# A minibinder on the strands and loops of a TfoX/Sxy regulator

The binder covers a surface of strands and loops where aromatic and aliphatic side chains lie among lysines and arginines. This surface belongs to the target, a TfoX/Sxy family transcriptional regulator of competence genes from Cocleimonas. The binder has 93 residues and meets it with three helices.

Target sequence: MSVSAEYLAYIQDLLCDVPDVSVKAFFGGKSLRSRYRVSPEGEYQEQLEEIQFAMIIDDVLYFVVDDQSRPKYETLGMTPFEYEKKTGTVKVRKFYTAPESCFEDQDVMHEWAKEALQAASRSQ

Starting binder: SEVERRVRQFERRARRYKRRGERVYDIVENDPSRARRIRVGAEFYALAAELAAEVDDFIANNRLTQRQRDRLDTILGFLDRVLKYLRGWFARQ

In silico complex, binder last:
């Protein structure tokens, strides 16, 4: 089972302050996207293309990170998405688990999701 | 550099596969023709497996910066999801 409807609805509720969040099913997971980018100054700016800022796999929320944002996640003990293959574990360092505080406070969830969209915007 | 050019080529190919994958996912899940679902799914499985093997081989045979490796691992993560999903889907057919 990849992503439960209950978990997805829960995450969508927590993300209510992120503008224009859309969900696209994708090979055993959900991609979370927005048509808004976030500028270096922290301003939401509408654009033509959707940007993926998060994903859900096996009822775990991951945020997009880049080299600038990754250290904050690692300091909190968050880890990248991983999968196993015969030669060992592959770490997909573009996606880190969302900090636990995000699930305790909707404003914290919004702050982290906005940063994730900002990181995704820098990589666009 | 030649390595960076190759990484960018893999990324362009992966973006094309991601777009195609959205259409394939819809067909595999929703097309009324069982034969078409199987054919389209099997074709995309083969493409994903081929790209994954090429990326694995490239990683094994080149010196990569951490940033280059991270970019290729992102591609491999996508392909792993495709292969796992379609493998499980075929088992249910």
């Amino acid at each position: 089972m990849s992503v439960s409807a209950e978990y997805l609805a829960y995450i969508q509720d927590l993300l209510c302050d992120v503008p224009d969040v859309s969900v696209k099913a994708f090979f055993g997971g959900k991609s979370l996207r927005s048509r808004y980018r976030v500028s270096p100054e922290g301003e939401y700016q509408e654009q033509l293309e959707e940007i993926q800022f998060a994903m859900i796999i096996d009822d775990v929320l991951y945020f997009v990170v880049d080299d600038q944002s990754r250290p904050k996640y690692e300091t909190l003990g968050m880890t990248p998405f991983e999968y196993e293959k015969k030669t060992g574990t592959v770490k997909v360092r573009k996606f880190y688990t969302a900090p636990e505080s995000c699930f305790e406070d909707q404003d914290v969830m919004h702050e982290w999701a906005k940063e994730a969209l900002q990181a995704a915007s820098r990589s666009q | 550099s030649e390595v960076e050019r190759r990484v960018r080529q893999f990324e362009r190919r992966a973006r094309r596969y991601k777009r195609r994958g959205e259409r394939v996912y819809d067909i595999v899940e929703n097309d009324p023709s069982r034969a078409r679902r199987i054919r389209v799914g099997a074709e995309f499985y083969a493409l994903a497996a081929e790209l994954a093997a090429e990326v694995d081989d490239f990683i094994a045979n080149n010196r990569l910066t951490q940033r280059q490796r991270d970019r290729l691992d992102t591609i491999l993560g996508f392909l792993d999801r495709v292969l796992k999903y379609l493998r499980g889907w075929f088992a249910r057919q």

Every structure and every effect on binding described here comes from computation, not experiment. Each variant is made from the working design, the best so far, and replaces it only if predicted to bind better.

## Around target Phe27 and Arg93

Binder Thr74 grazes target Val92 and Lys94, and binder Val82 rests on target Phe27. If T74W and V82Y are made in helix 3, does binding suffer?

Prediction: Yes, severely. Trp74 lies against target Lys94, and Tyr82 still meets Phe27. The larger rings may crowd the interface, though neither can be blamed alone.

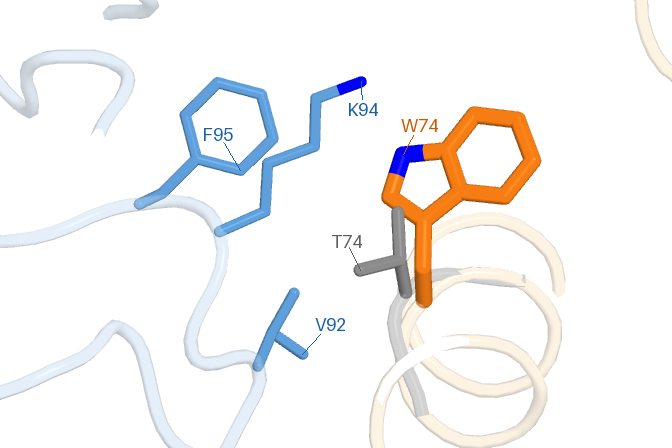
T74W near target Val92, Lys94 and Phe95, with the old side chain gray, the new one orange and target residues blue. The close-ups each come from a single predicted structure, whose polar contacts are dashed; a bond that most other predictions lack is treated as absent in the text.

Can I order Q66E, at a helix 3 glutamine that just reaches target Arg93, without worrying about binding?

Prediction: No, binding likely drops. Glu66 forms a salt bridge with that arginine, while binder Glu22 loses its packing against target Lys24. The contacts give no clear cause, but an added charge pair evidently guarantees no gain.

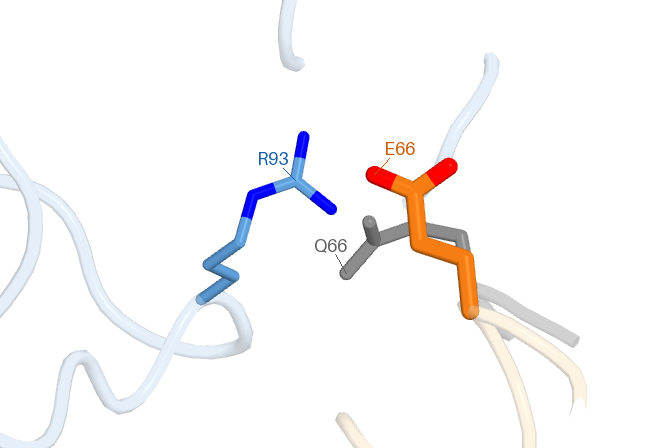
Q66E beside target Arg93.

Binder Tyr25 lies on target Ala25 and Phe27, binder Asp80 on target Tyr83, and binder Tyr85 on target Phe27. Are Y25R, D80V and Y85L bad news?

Prediction: Yes, binding suffers badly, and the binder has no reliable placement. Removing two rings from around target Phe27 is a plausible cause, although D80V may contribute.

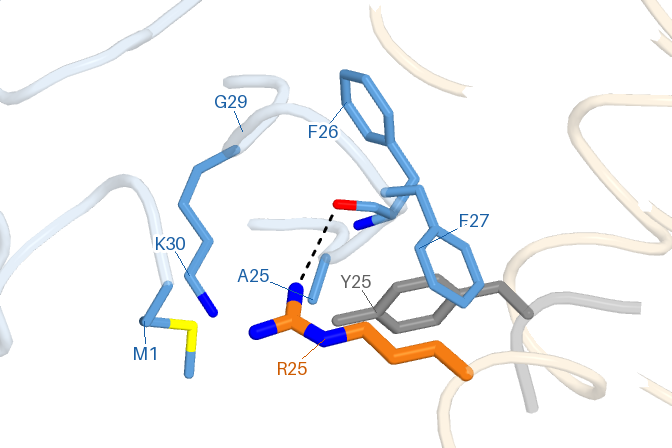
Y25R near target Ala25, Phe26, Phe27 and Lys30.

Does F44W, at a helix 2 phenylalanine that leans on target Phe27, compromise recognition?

Prediction: Yes, greatly. Trp44 keeps that contact, while binder Arg81 gains target Phe81 and binder Glu22 stops packing against target Lys24. The bulkier ring may nudge the whole binder out of its preferred position.

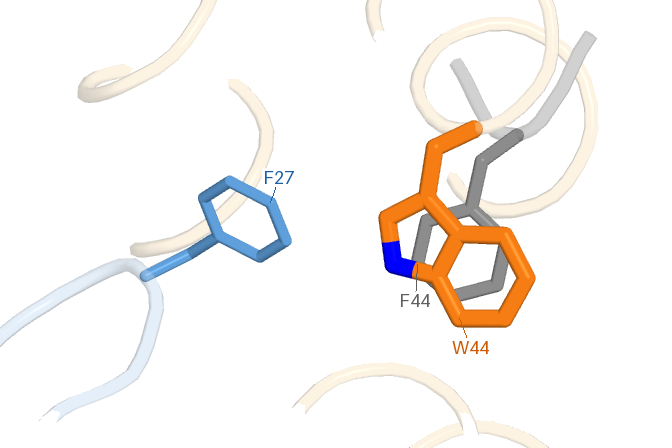
F44W beside target Phe27.

Binder Lys18, in helix 1, has no lasting contact with the target. Would K18I help or hurt?

Prediction: Hurt. Isoleucine finds no steady partner either, so direct contacts do not explain the loss.

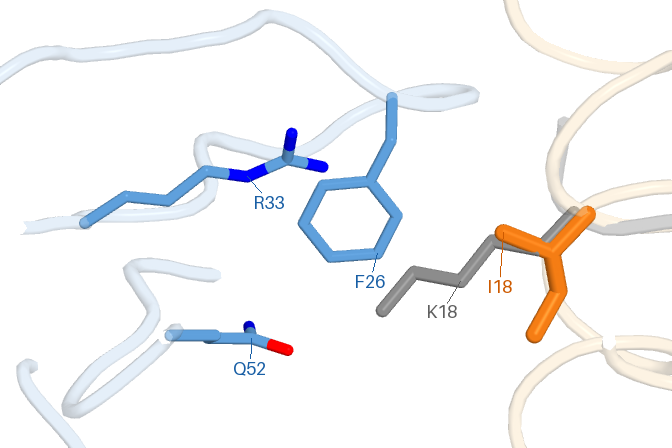
K18I with target Phe26, Arg33 and Gln52.

Binder Asp56 forms a salt bridge with target Lys85, binder Thr74 brushes target Val92 and Lys94, and binder Val82 meets target Phe27. What is the likely effect of D56P, T74N and V82I?

Prediction: A large loss in binding. Asn74 settles against target Val92 and Lys94, and Ile82 adds target Phe26, but Pro56 gives up the salt bridge. Proline may also distort helix 2, since it lacks the backbone NH used in helical hydrogen bonds.

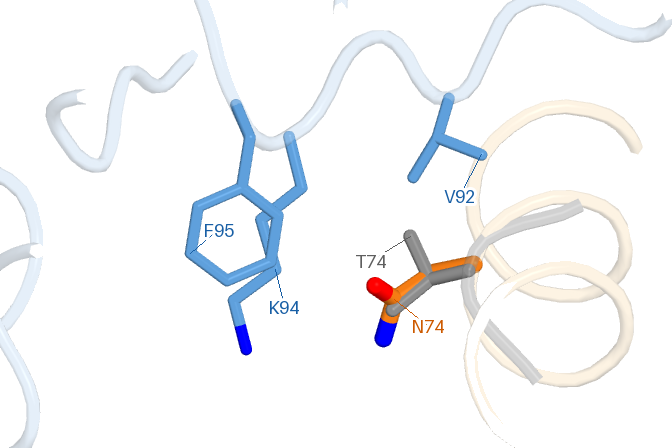
T74N near target Val92, Lys94 and Phe95.

Binder Asp56 pairs with target Lys85, and binder Asp70 with target Arg93, close to the like charge of target Asp67. If D56T and D70E are made, does binding suffer?

Prediction: Yes, sharply, and no dependable bound arrangement emerges. Threonine removes one charge and glutamate extends the reach of the other, so both salt bridges may be disturbed. The starting binder remains the working design.

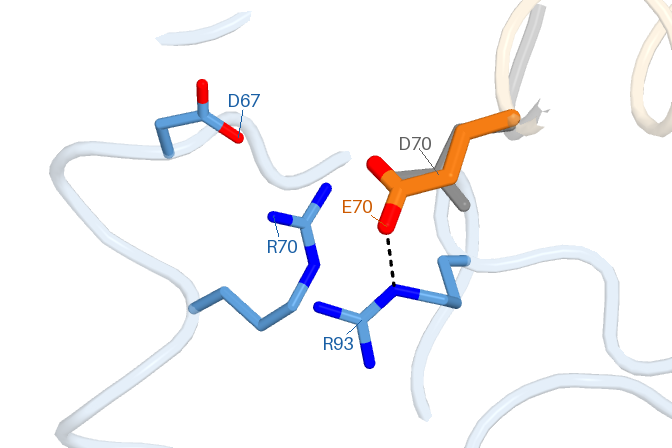
D70E with target Asp67, Arg70 and Arg93.

## The target stretch from Ala25 to Gly28

Binder Asp73 touches target Val90. Binder Arg81 lies against target Phe27 and Ile57 and hydrogen-bonds to the Gly28 backbone. Can I order D73N with R81M without losing binding?

Prediction: Yes, binding should improve, and both substitutions enter the working design. Asn73 keeps target Val90, while Met81 sits among target Phe26, Ile57 and Phe81. A flexible, uncharged side chain probably suits this greasy patch better than arginine, even without the hydrogen bond, but D73N may share the credit.

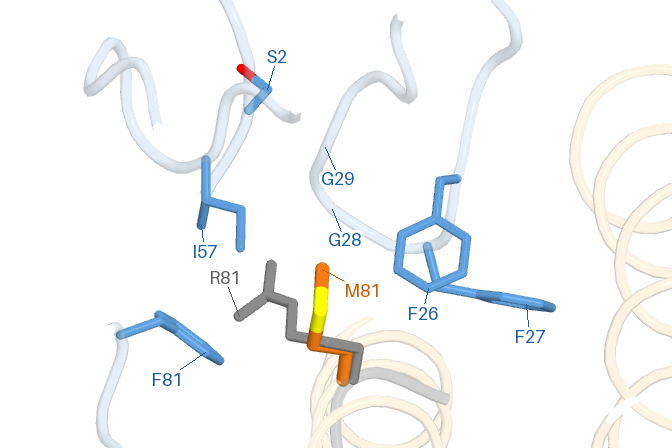
R81M among target Phe26, Phe27, Gly28, Ile57 and Phe81.

Binder Tyr25 rests on target Ala25 and Phe27, whereas binder Arg8 and Arg69 have no steady target partners. Are R8A, Y25E and R69Q bad news?

Prediction: No, binding rises, and all three are carried forward. Glu25 runs along target Ala25, Phe26 and Phe27 and hydrogen-bonds to the Phe27 backbone. Binder Phe78 gains target Phe27 as binder Leu86 releases it, and binder Met81 reaches target Met1. Ala8 and Gln69 stay out of steady contact, making Glu25 the likeliest contributor, though this variant cannot establish that.

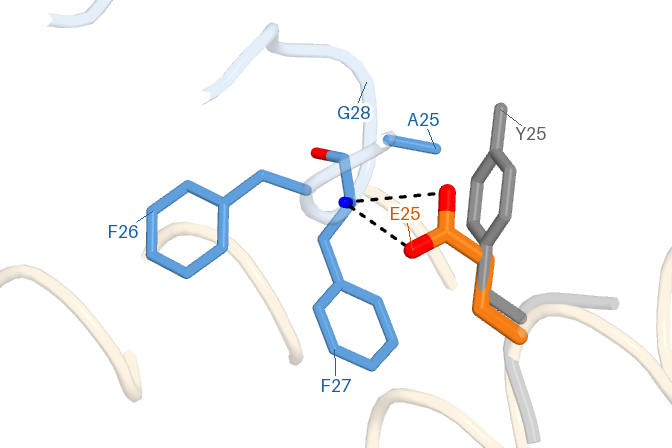
Y25E beside target Ala25, Phe26, Phe27 and Gly28.

Binder Asp70 has a salt bridge to target Arg93, and binder Phe78 lies on target Phe26 and Phe27. Do D70N and F78M compromise recognition?

Prediction: No, recognition is about the same, and neither is kept. Asn70 hydrogen-bonds to target Arg93, Met78 retains only Phe26, and binder Lys18 and Glu22 also reach that ring. Relief from repulsion by target Asp67 may offset the lost salt bridge.

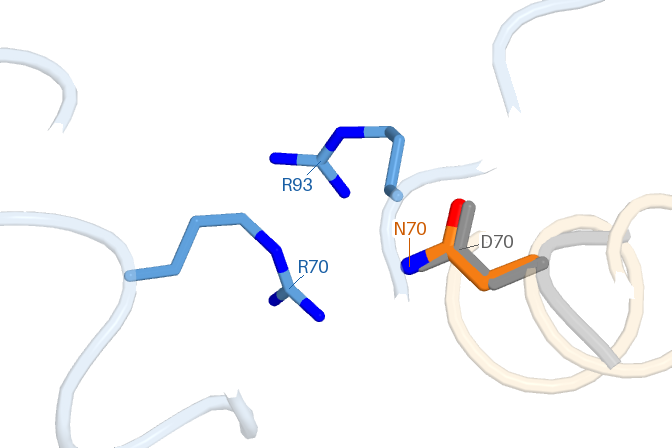
D70N beside target Arg70 and Arg93.

Binder Glu25 touches target Ala25 through Phe27 and bonds to the backbone there. Would reverting it alone, E25Y, help or hurt?

Prediction: Hurt. Tyrosine touches the same residues but lacks the hydrogen bond, and target Phe27 trades binder Phe78 for Leu86. This isolates a benefit of glutamate, probably its ability to accept a backbone hydrogen bond.

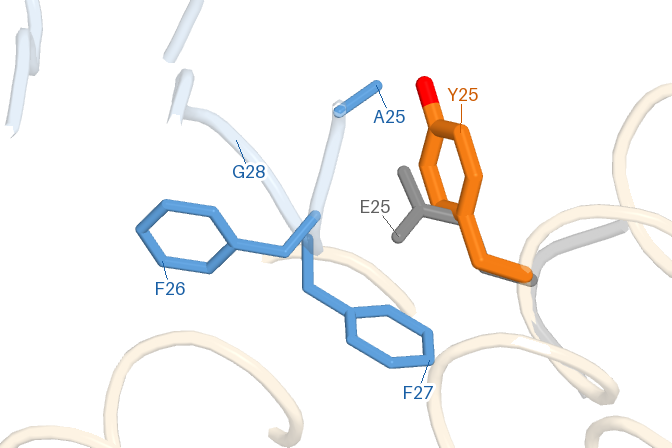
E25Y near target Ala25, Phe26, Phe27 and Gly28.

Binder Glu25 and Val82 both meet target Phe27, the glutamate also bonding to its backbone. What is the likely effect of E25F with V82L?

Prediction: A steep fall in binding. Both new side chains touch target Phe27, but binder Phe78 loses it, and binder Tyr85 leaves target Gly28. Phenylalanine cannot make glutamate's hydrogen bond, and leucine may add crowding.

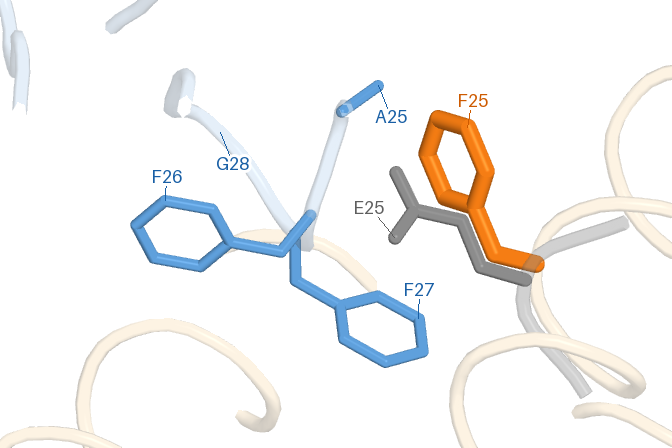
E25F alongside target Ala25, Phe26, Phe27 and Gly28.

Binder Glu22 pairs with target Lys24, binder Met81 contacts target Met1, Phe26 and Ile57, and binder Tyr85 covers target Phe27 and Gly28. If E22Q, M81L and Y85K are made, does binding suffer?

Prediction: Yes, heavily. Leu81 keeps methionine's partners and adds target Phe81, but Gln22 forms no salt bridge and binder Lys85 retains only Phe27. The missing charge pair and aromatic ring seem the likelier causes.

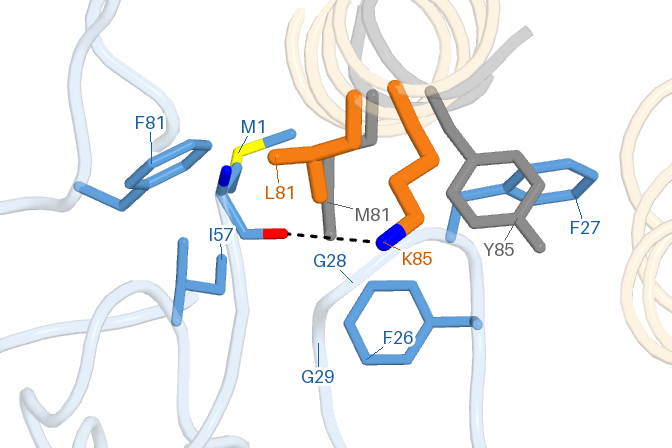
M81L and Y85K with target Met1, Phe26, Phe27, Ile57 and Phe81.

## Helix 3 and the surface around target Tyr83

Binder Gly77 only skims target Tyr83 and Val92, while binder Met81 lies against target Met1, Phe26 and Ile57. Can I order G77F with M81L without losing binding?

Prediction: Yes, binding should hold steady, leaving the working design unchanged. Phe77 reaches target Phe26, Met55, Phe81, Tyr83, Val92 and Phe95, while Leu81 loses Met1. The new packing may be cancelled by an awkward fit of the rigid ring, or by a cost of M81L.

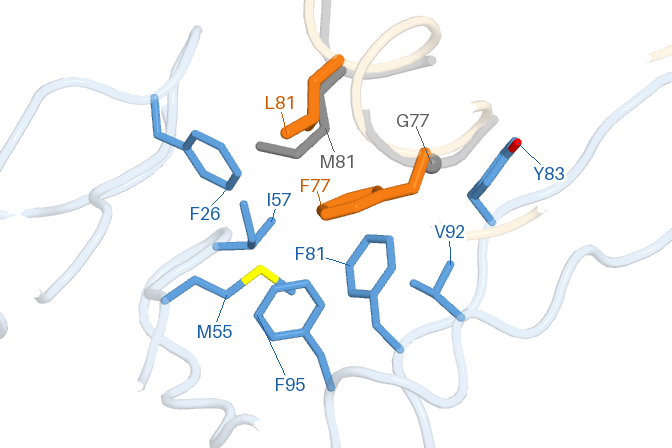
G77F and M81L among target Phe26, Met55, Ile57, Phe81, Tyr83, Val92 and Phe95.

Binder Gln66 grazes target Arg93, binder Met81 meets target Met1, Phe26 and Ile57, and binder Tyr85 rests on target Phe27 and Gly28. Are Q66M, M81K and Y85R bad news?

Prediction: Yes, binding suffers greatly, and the binder's position becomes uncertain. Positive charges against this nonpolar surface are a plausible cause, since burying them strips away their water, but Q66M cannot be excluded.

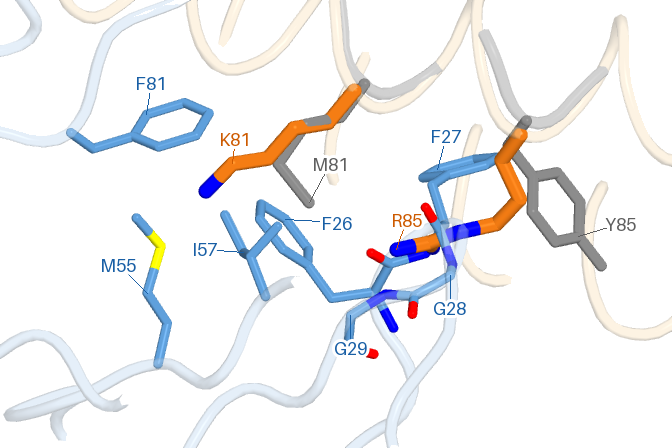
M81K and Y85R, laid onto the earlier design's pose, near target Phe26, Phe27, Gly28 and Ile57.

Does L76I, at a binder leucine that leans on target Tyr83, compromise recognition?

Prediction: Yes, recognition weakens. Ile76 still meets target Tyr83, and binder Thr74 gains target Val92, so the contacts leave the loss unexplained. Isoleucine branches next to the backbone and may suit the helix less well.

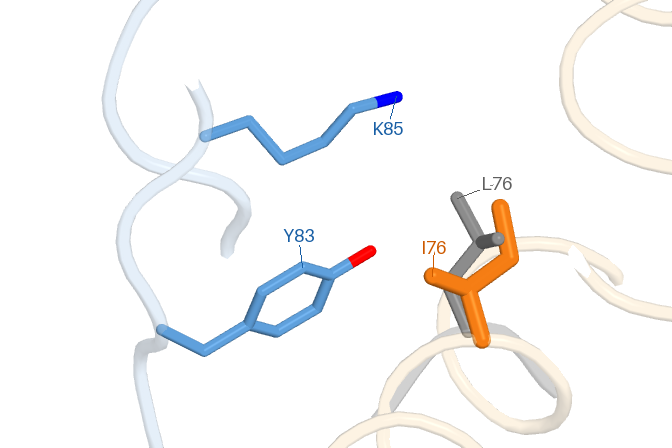
L76I beside target Tyr83 and Lys85.

Binder Glu22 both lies against and pairs with target Lys24, and binder Tyr85 touches target Phe27 and Gly28. Would E22D with Y85F help or hurt?

Prediction: Neither, really, and they are not adopted. Asp22 keeps the salt bridge and Phe85 stays on target Phe27, though some neighboring packing goes. The charge and the ring appear to matter more than the acid's length or the tyrosine hydroxyl.

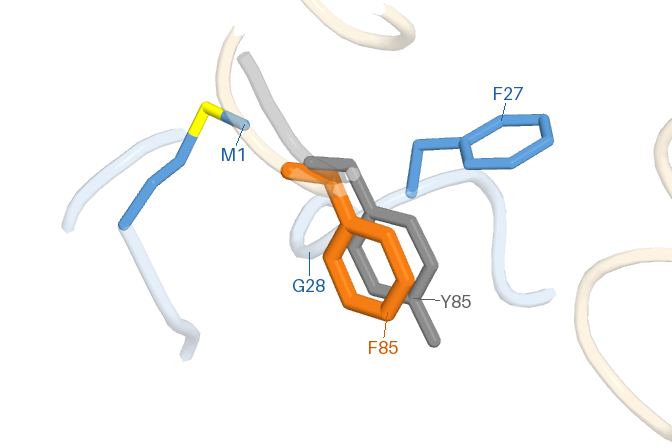
Y85F near target Met1, Phe27 and Gly28.

Binder Asn73 touches target Val90 and hydrogen-bonds to the backbone of target Lys91. What is the likely effect of N73W?

Prediction: A loss in binding. Trp73 lies against both residues without the hydrogen bond, and binder Met81 loses target Met1. A small polar group probably serves this strand better than extra bulk.

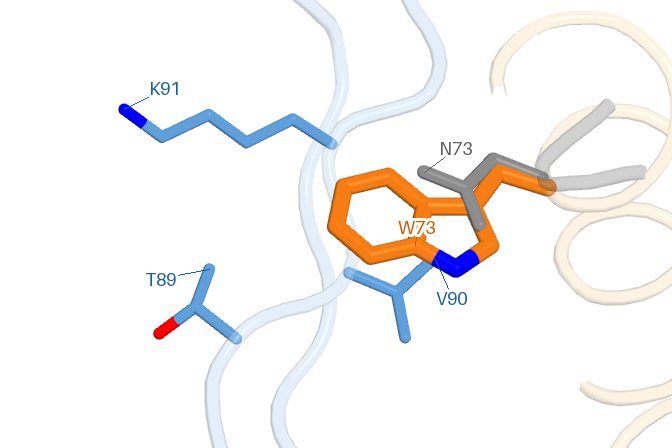
N73W beside target Thr89, Val90 and Lys91.

Binder Gly77, having no side chain, scarcely reaches target Tyr83 and Val92. If G77M is made alone, does binding suffer?

Prediction: No, binding improves, and the substitution is kept. Met77 nestles among target Phe26, Met55, Phe81, Tyr83, Val92 and Phe95. Its backbone hydrogen-bonds to target Tyr83, which also gains a bond from binder Asp80. Phenylalanine reaches the same residues, so methionine's flexibility may give a better fit, although the accompanying M81L clouds that comparison.

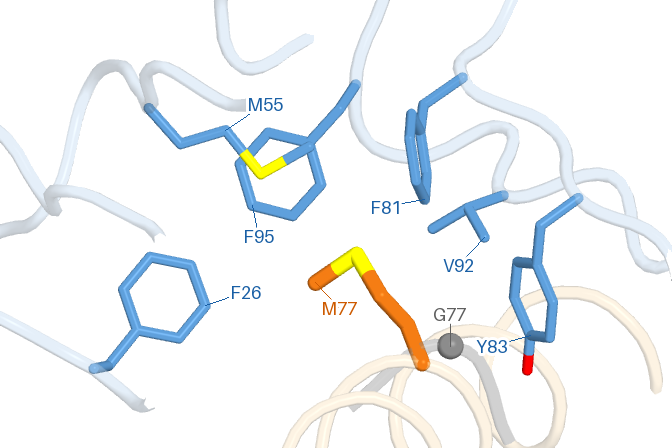
G77M among target Phe26, Met55, Phe81, Tyr83, Val92 and Phe95.

## The whole interface

The best design carries R8A, Y25E, R69Q, D73N, G77M and R81M, and is predicted to bind far better than the starting binder, with a confidently modelled interface.

Final binder: SEVERRVAQFERRARRYKRRGERVEDIVENDPSRARRIRVGAEFYALAAELAAEVDDFIANNRLTQRQQDRLNTILMFLDMVLKYLRGWFARQ

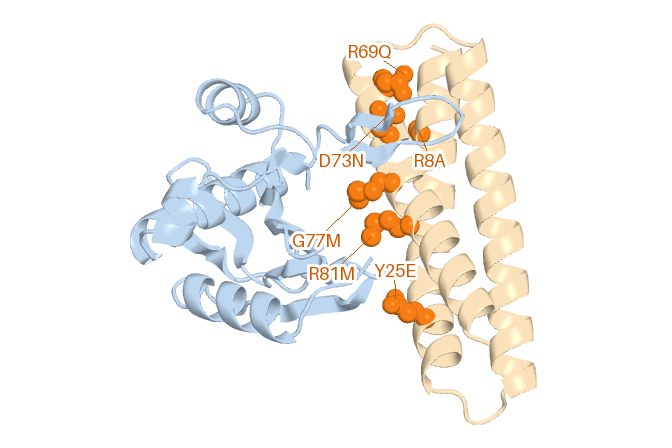
The final complex, with the target pale blue, the binder pale orange and side chains that differ from the start as orange spheres.

The predictions favor flexible, nonpolar side chains on helix 3, with binder Met77 and Met81 against the hydrophobic patch around target Phe26. Target Phe27 is best surrounded by binder Phe44, Phe78, Val82 and an aromatic ring at position 85.

Around this core, they favor polar groups that bond to the target backbone: binder Glu25 at target Phe27, and binder Asn73 at target Lys91. Acids at binder positions 22, 56 and 70 pair with target Lys24, Lys85 and Arg93, though asparagine appears tolerable at 70.

They argue against tryptophan at binder positions 44 and 73, an aromatic ring at 25, isoleucine at 18 or 76, and glutamate at 66. Positive charges at 81 and 85 and larger side chains at 82 also look best avoided, although that evidence comes only from combined substitutions.